A binder for this site on UPF0180 protein ABC2430 from *Shouchella clausii* faces a mixed chemical problem. It must cover nonpolar side chains on the target's strands while accommodating the neighbouring loops, whose charged groups, amides and backbone atoms are costly to remove from water without a new partner.

Target sequence: MAKIGVQSNLSDVQQELQSKGYEVVQIENEQDGQDCECCIVSGRNADVAGISVPGQMSIIHAEGLSAEEIGQRVDEIVTQH

Starting minibinder, 82 residues: MSRKERYQEILREGARVAALVPGDDSLNYGMRVDIYSDETLARKIRRYAQFIEEALEDGDTVSAWFLRLQLKALIRELARRQ

This is the structural model for those sequences.
């Protein structure tokens, strides 16, 4: 079961990912992302062309994306093995 | 100013901004930076540094911590190539 970190103020993202069956961990400090396959945080995305690295954490910046779009990105990251 | 001198200035400024965000580098974060050109790395370093300063101005320390991870990966790769 994939563990996904979500910044605590992104409740719509948390609900979307939980509805998809992911284990969601709230991020309040940097160590809260330990062992997460992906962390969703606020702020502007400097580059939408991120390429996931298997076995390493990915980061998605949420500004400009809907919770549904973020869920699709997480699905893609988790299945990239 | 030569391209090499410009890259050194960008690396110096990026390192200064990264140092504004204290953090623990224990997270297993990965970013494919090896695929980017030197110019793309330099441009991204400036953009990520800008976004860190914006996040700090907004009081969004969580975003700044994660941007710092991304910025350091870009700095490390461009610096390695020089």
């Amino acid at each position: 079961m994939a563990k996904i970190g979500v910044q605590s103020n992104l409740s719509d993202v948390q609900q979307e990912l939980q509805s998809k069956g992911y284990e969601v961990v709230q991020i309040e400090n940097e160590q809260d992302g330990q062992d997460c396959e992906c962390c969703i945080v606020s702020g502007r995305n400097a580059d939408v062309a991120g390429i996931s690295v298997p076995g390493q954490m990915s980061i998605i910046h949420a500004e400009g994306l809907s919770a549904e779009e973020i869920g699709q990105r997480v699905d893609e990251i988790v299945t990239q093995h | 100013m030569s391209r090499k001198e410009r890259y050194q200035e960008i690396l110096r400024e990026g390192a200064r901004v990264a140092a504004l965000v204290p953090g623990d580098d224990s997270l297993n974060y990965g970013m494919r930076v090896d695929i980017y050109s030197d110019e793309t790395l330099a441009r991204k370093i400036r953009r990520y540094a800008q976004f860190i300063e914006e996040a700090l101005e907004d009081g969004d320390t969580v975003s700044a911590w994660f941007l710092r991870l991304q910025l350091k990966a870009l700095i490390r790769e461009l610096a390695r190539r020089q």

All structures, and all gains, losses and neutral effects described here, are computed rather than measured. At the start, binder Phe66 in helix 3 lies against target Ile27, Cys39, Val41, Met57 and Ile59. A binder loop pairs its backbone with target Met57, and helix 2 forms salt bridges with target Arg44 and Asp47. Each mutant is built on and compared with the baseline, the best design so far. Residues belong to the binder unless assigned to the target.

## Mutant 1

In mutant p.Ser26Tyr + p.Leu67Tyr, predicted target binding is enhanced. Loop residue Ser26 only grazes target Gln34, whereas Tyr26 rests against target Glu30, Gln31 and Gln34 and hydrogen-bonds to the Gln31 backbone. In helix 3, Tyr67 keeps leucine's contact with target His61, adding target Gly43 and a hydrogen bond to the target Arg44 backbone. Tyrosine's ring and hydroxyl plausibly suit both places, although their contributions are not separated. Both mutations enter the baseline.

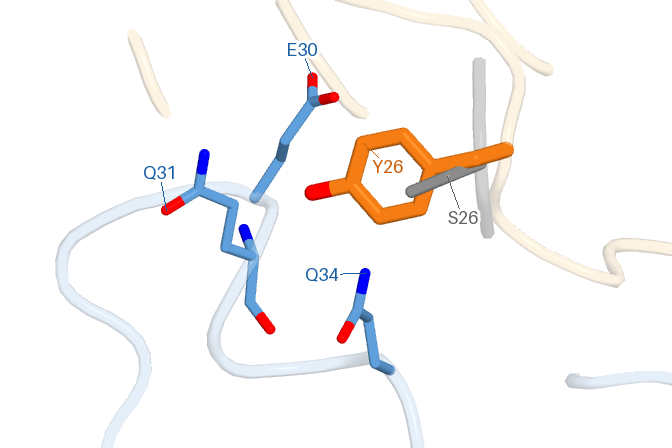
The p.Ser26Tyr site, with the old side chain gray, the new one orange, and target Glu30, Gln31 and Gln34 blue. Here and below, any dashes link polar atoms that lie close in one sampled model; the discussion ignores those that don't recur across predictions.

## Mutant 2

The pair p.Asp24Asn + p.Tyr48Arg is predicted to make the binder neither tighter nor looser than the baseline. In the loop, Asn24 turns a marginal contact with target Glu30 into a backbone hydrogen bond. In helix 2, Arg48 trades tyrosine's packing against target Ala46 for a salt bridge with target Asp47. The new polar bonds may merely offset lost packing and hydration. Neither mutation is kept.

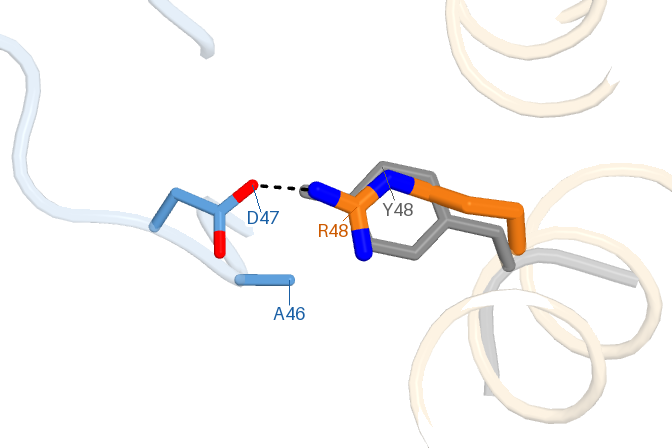
The p.Tyr48Arg site with target Ala46 and Asp47.

## Mutant 3

After p.Tyr48Arg + p.Trp65Tyr, the binder is expected to hold the target more tightly than the baseline does. Here Arg48 both bridges to target Asp47 and preserves the contact with target Ala46. In helix 3, Trp65 covers target Asn29 and Glu30, while Tyr65 covers only the latter. Since Arg48 brings no net gain in mutant 2, the smaller ring or the combination may be responsible. Both mutations are adopted.

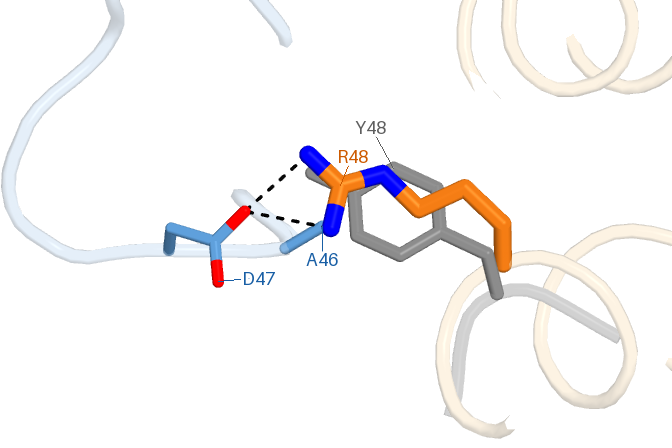
Mutation p.Tyr48Arg beside target Ala46 and Asp47.

## Mutant 4

According to the prediction, the p.Arg48His + p.Ser63Thr variant binds about as well as the baseline. His48 gives up arginine's contacts with target Ala46 and Asp47, and Lys44 also loses its bridge to that aspartate. In helix 3, the hydrogen bond from position 63 moves from the target Ser42 backbone to target Gln7. A new backbone bond between Arg32 and target Ile51 may compensate, or the salt bridges may contribute little. The baseline stands.

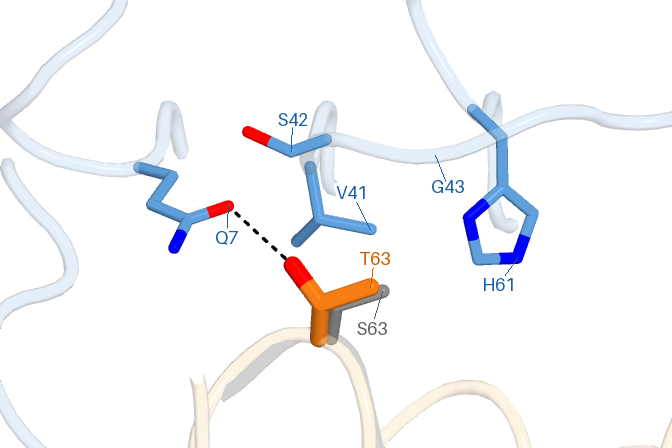
The p.Ser63Thr site with target Gln7, Val41, Ser42, Gly43 and His61.

## Mutant 5

It would seem that p.Asp24His + p.Arg32Tyr + p.Arg48Val leaves predicted affinity about where it was. Loop residue Tyr32 extends arginine's contact with target Ile51 across target Ser52, Val53 and Pro54. His24 brushes target Glu30, where aspartate has no stable contact. Val48 hardly reaches target Ala46, and both bridges to target Asp47 disappear. Added packing may balance lost charge pairing. None of the mutations is retained.

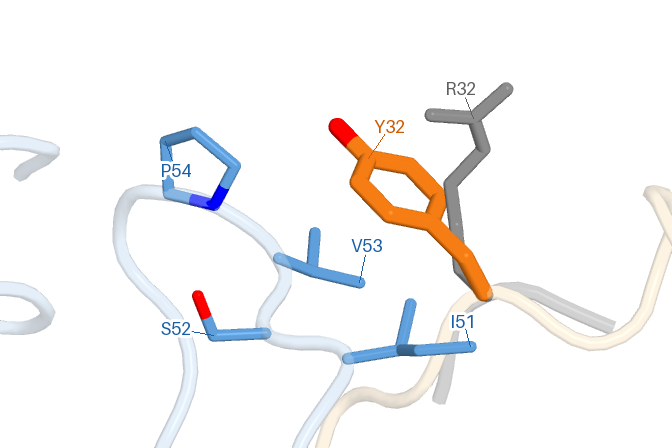
Mutation p.Arg32Tyr alongside target Ile51, Ser52, Val53 and Pro54.

## Mutant 6

Computed binding strength for the p.Arg32Glu + p.Phe51Asn + p.Tyr65Phe variant is higher than for the baseline. Glu32 still lies against target Ile51, and Phe65 against target Glu30. In helix 2, Asn51 abandons phenylalanine's packing against target Arg44 and Ala46, only skimming the arginine. Phe66 also loses contact with target Met57. The contacts do not explain the improvement. All three mutations are carried forward.

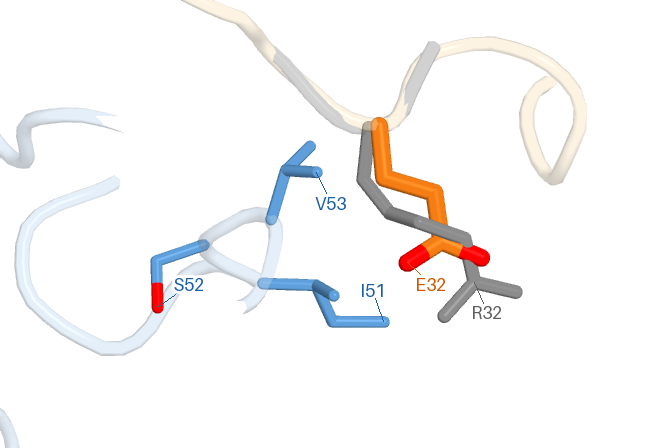
The p.Arg32Glu site with target Ile51, Ser52 and Val53.

## Mutant 7

In mutant p.Tyr26Leu + p.Arg48Leu + p.Glu54Tyr, predicted target binding is greatly diminished. Baseline Tyr26 hydrogen-bonds to the backbone of target Glu30 and Gly33 and lies against both, as well as target Gln34 and Met57. Leu26 maintains none of this. Helix 2 also loses two salt bridges: Leu48 contacts target Val48 instead of Asp47, and Tyr54 releases target Arg44. Any of these losses could contribute, and the mutant is discarded.

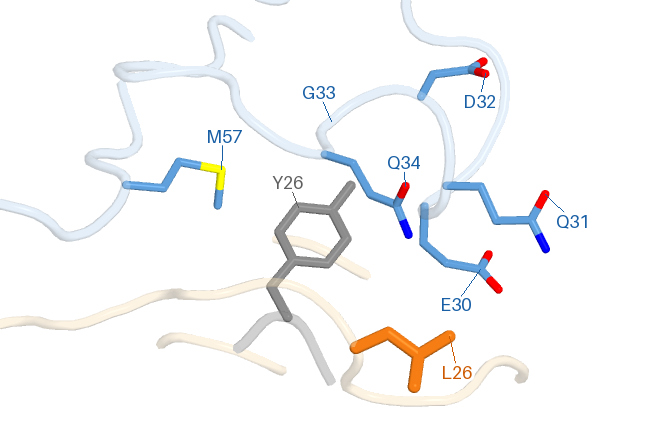
The p.Tyr26Leu site with target Glu30 through Gln34 and Met57.

## Mutant 8

In the model, p.Tyr26Phe + p.Ser63Thr + p.Gln70Glu makes the binder neither tighter nor looser. Phe26 loses tyrosine's hydrogen bonds but covers the same patch plus target Gln31, suggesting that the ring matters more than the hydroxyl. Thr63 bonds to target Gln7 and rests against target Ser42, serine's former bonding partner. In helix 3, Glu70 retains glutamine's contacts with target Ile59 and His61 but approaches the like charge of target Asp47. The baseline is unchanged.

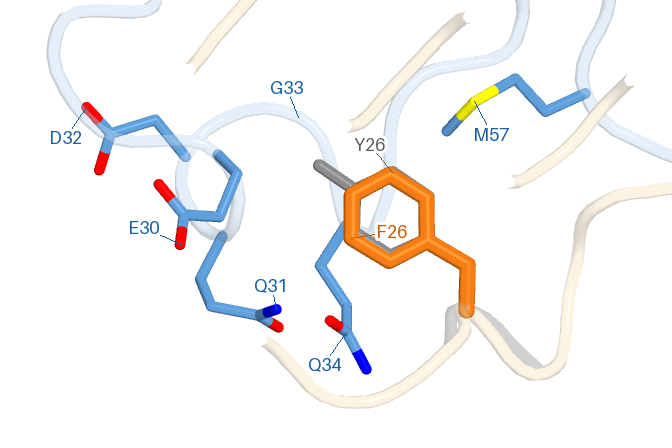
Mutation p.Tyr26Phe beside target Glu30 through Gln34 and Met57.

## Mutant 9

After p.Tyr29Asp + p.Gly30Ile, the modelled binder holds the target far more loosely than the baseline does. Loop residue Tyr29 covers target Met57 and Ile59, whereas Asp29 merely brushes target Val53 and Gln56. Ile30, like glycine, makes only glancing contacts, and Asn28 loses its backbone pairing with target Met57. A carboxylate is probably a poor substitute for a ring on this nonpolar surface, and a branched residue may distort the loop. Neither mutation is kept.

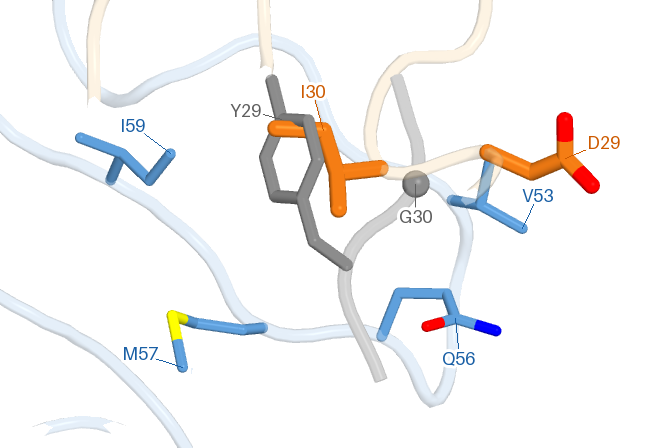
Mutations p.Tyr29Asp + p.Gly30Ile with target Val53, Gln56, Met57 and Ile59.

## Mutant 10

According to the prediction, the p.Met31Val + p.Asn51Ser + p.Phe65Glu variant binds far worse than the baseline. Beforehand, loop residue Met31 grazes target Val53, Asn51 grazes target Arg44, and Phe65 lies against target Glu30. The mutant cannot be placed reliably on the target, so its contacts are unknown. Repulsion between Glu65 and target Glu30 is one possible cause. The mutant is set aside.

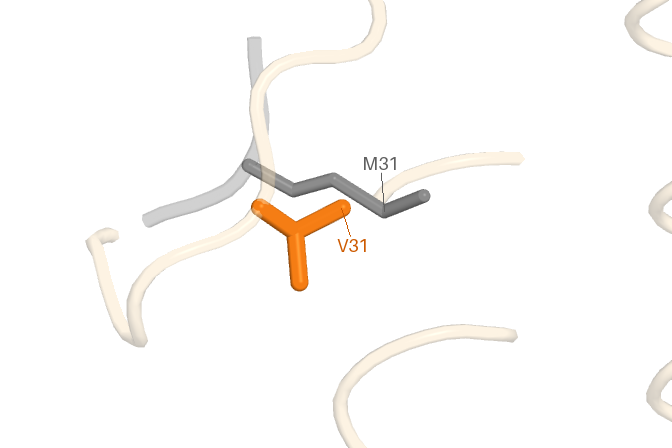
The p.Met31Val site, with the previous binder superimposed on the new pose and no target residue near enough to draw.

## Mutant 11

It would seem that p.Tyr26Asn + p.Arg48His leaves predicted affinity lower. Asn26 sustains none of tyrosine's contacts with target Glu30, Gly33, Gln34 and Met57. His48 exchanges the salt bridge with target Asp47 for a hydrogen bond to target Asn45. Because His48 is tolerated in mutant 4, the missing ring at position 26 is the likelier cause. The baseline stands.

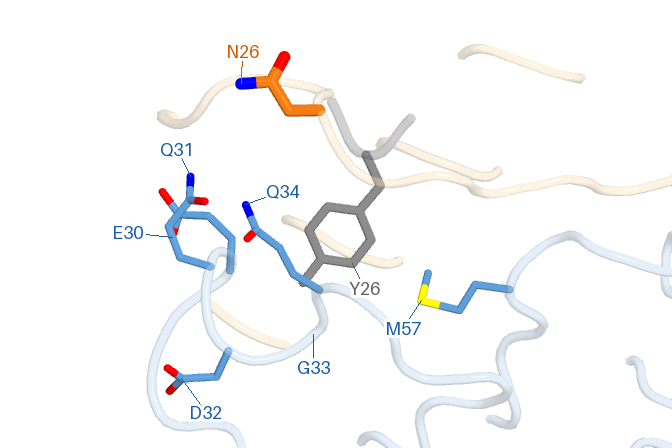
The p.Tyr26Asn site with target Glu30 through Gln34 and Met57.

## Mutant 12

Computed binding strength for the p.Tyr26Ser + p.Tyr67Leu + p.Gln70Glu variant is far lower than for the baseline. Of tyrosine's contacts, Ser26 retains only a faint one with target Gln34. Leu67 stays against target His61 but loses the bond to the target Arg44 backbone. Glu70 preserves contact with target Ile59 and His61 and is tolerated in mutant 8, which points toward the loss of one or both tyrosines. No mutation is adopted.

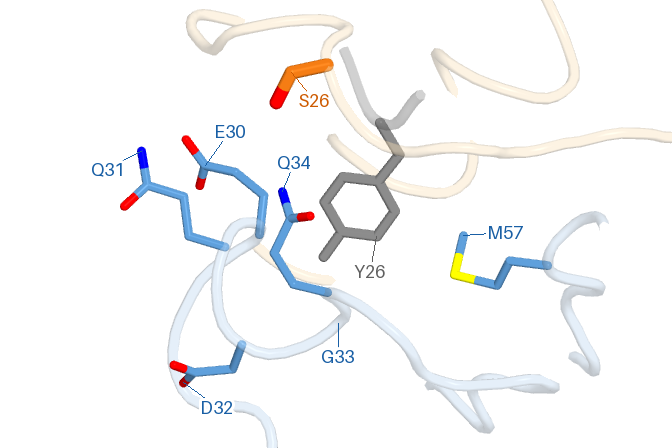
Mutation p.Tyr26Ser beside target Glu30 through Gln34 and Met57.

## Mutant 13

In mutant p.Tyr36Phe + p.Glu53Leu + p.Ser63Thr + p.Gln70Glu, predicted target binding is enhanced. Loop residue Tyr36 has no stable target contact, but Phe36 settles against target Ala49 and Gly50, as does Met31. Glu70 adds target Ala49 to glutamine's contacts, and Thr63 again bonds to target Gln7 while resting against target Ser42. Position 53 in helix 2 has no lasting target contact as either residue.

Thr63 and Glu70 give no net gain in mutant 8, so the new nonpolar packing is a plausible explanation, although an indirect effect of Leu53 remains possible. All four mutations enter the baseline.

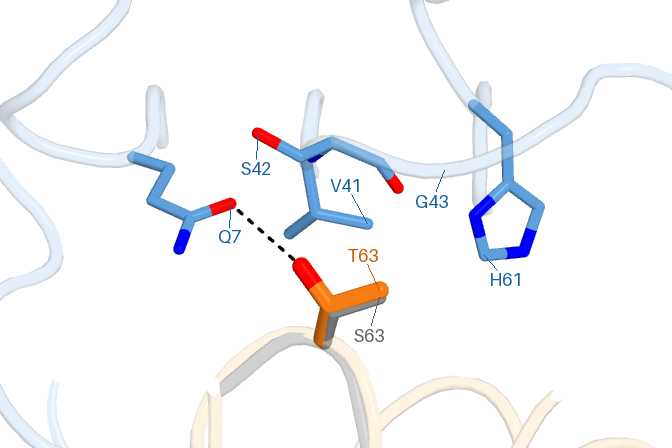
Mutation p.Ser63Thr among target Gln7, Val41, Ser42, Gly43 and His61.

## Mutant 14

The combination p.Tyr26Ser + p.Glu32Lys + p.Thr63Ser + p.Tyr67Leu is predicted to make a far looser binder than the baseline. Ser26 forfeits tyrosine's packing and its bonds to target Glu30 and Gly33, while Leu67 loses the bond to target Arg44. Lys32 keeps glutamate's contacts with target Ile51 and Val53, and Ser63 switches its bond from target Gln7 back to the target Ser42 backbone. As in mutant 12, removing the tyrosines is the likeliest cause. The mutant is discarded.

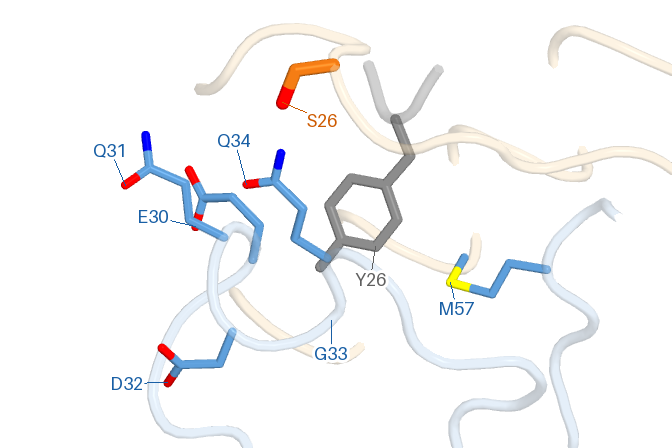
The p.Tyr26Ser site with target Glu30 through Gln34 and Met57.

## Resulting design and site preferences

The best design is mutant 13, which accumulates the changes of mutants 1, 3, 6 and 13. It is predicted to bind far better than the starting design, with a confidently modelled interface.

Final sequence: MSRKERYQEILREGARVAALVPGDDYLNYGMEVDIFSDETLARKIRRRAQNILEALEDGDTVTAFFYRLELKALIRELARRQ

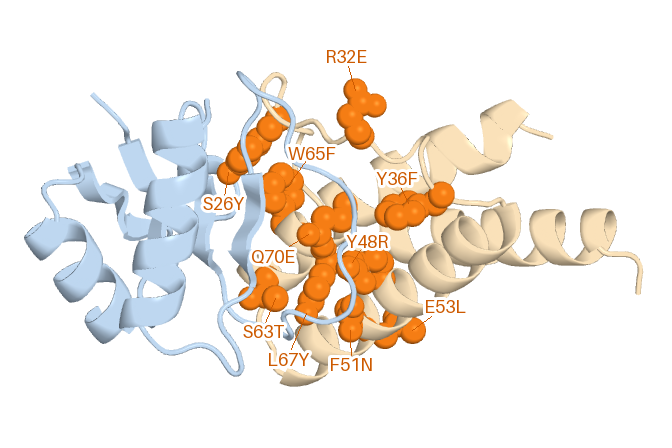
The final complex, with the target pale blue, the binder pale orange and side chains that differ from the start as orange spheres.

The predictions favor aromatic packing bordered by hydrogen bonds. Position 26 prefers tyrosine or phenylalanine against target Gly33, Gln34 and Met57. Tyr29 and Phe66 cover the target's nonpolar patch, although Phe66 is never varied, and Asn28 and Glu32 pair with the target backbone. Tyr67 links target His61 and the Arg44 backbone. Phe36 over target Ala49 and Gly50, and Phe65 against target Glu30, are favored as parts of combinations. Arg48 complements target Asp47 but appears replaceable, while position 63 accepts serine or threonine and position 70 glutamine or glutamate.

The predictions disfavor serine, asparagine or leucine at position 26, aspartate at 29 together with a bulky residue at 30, and possibly an acid at 65. Each preference is inferred from mutants carrying several mutations.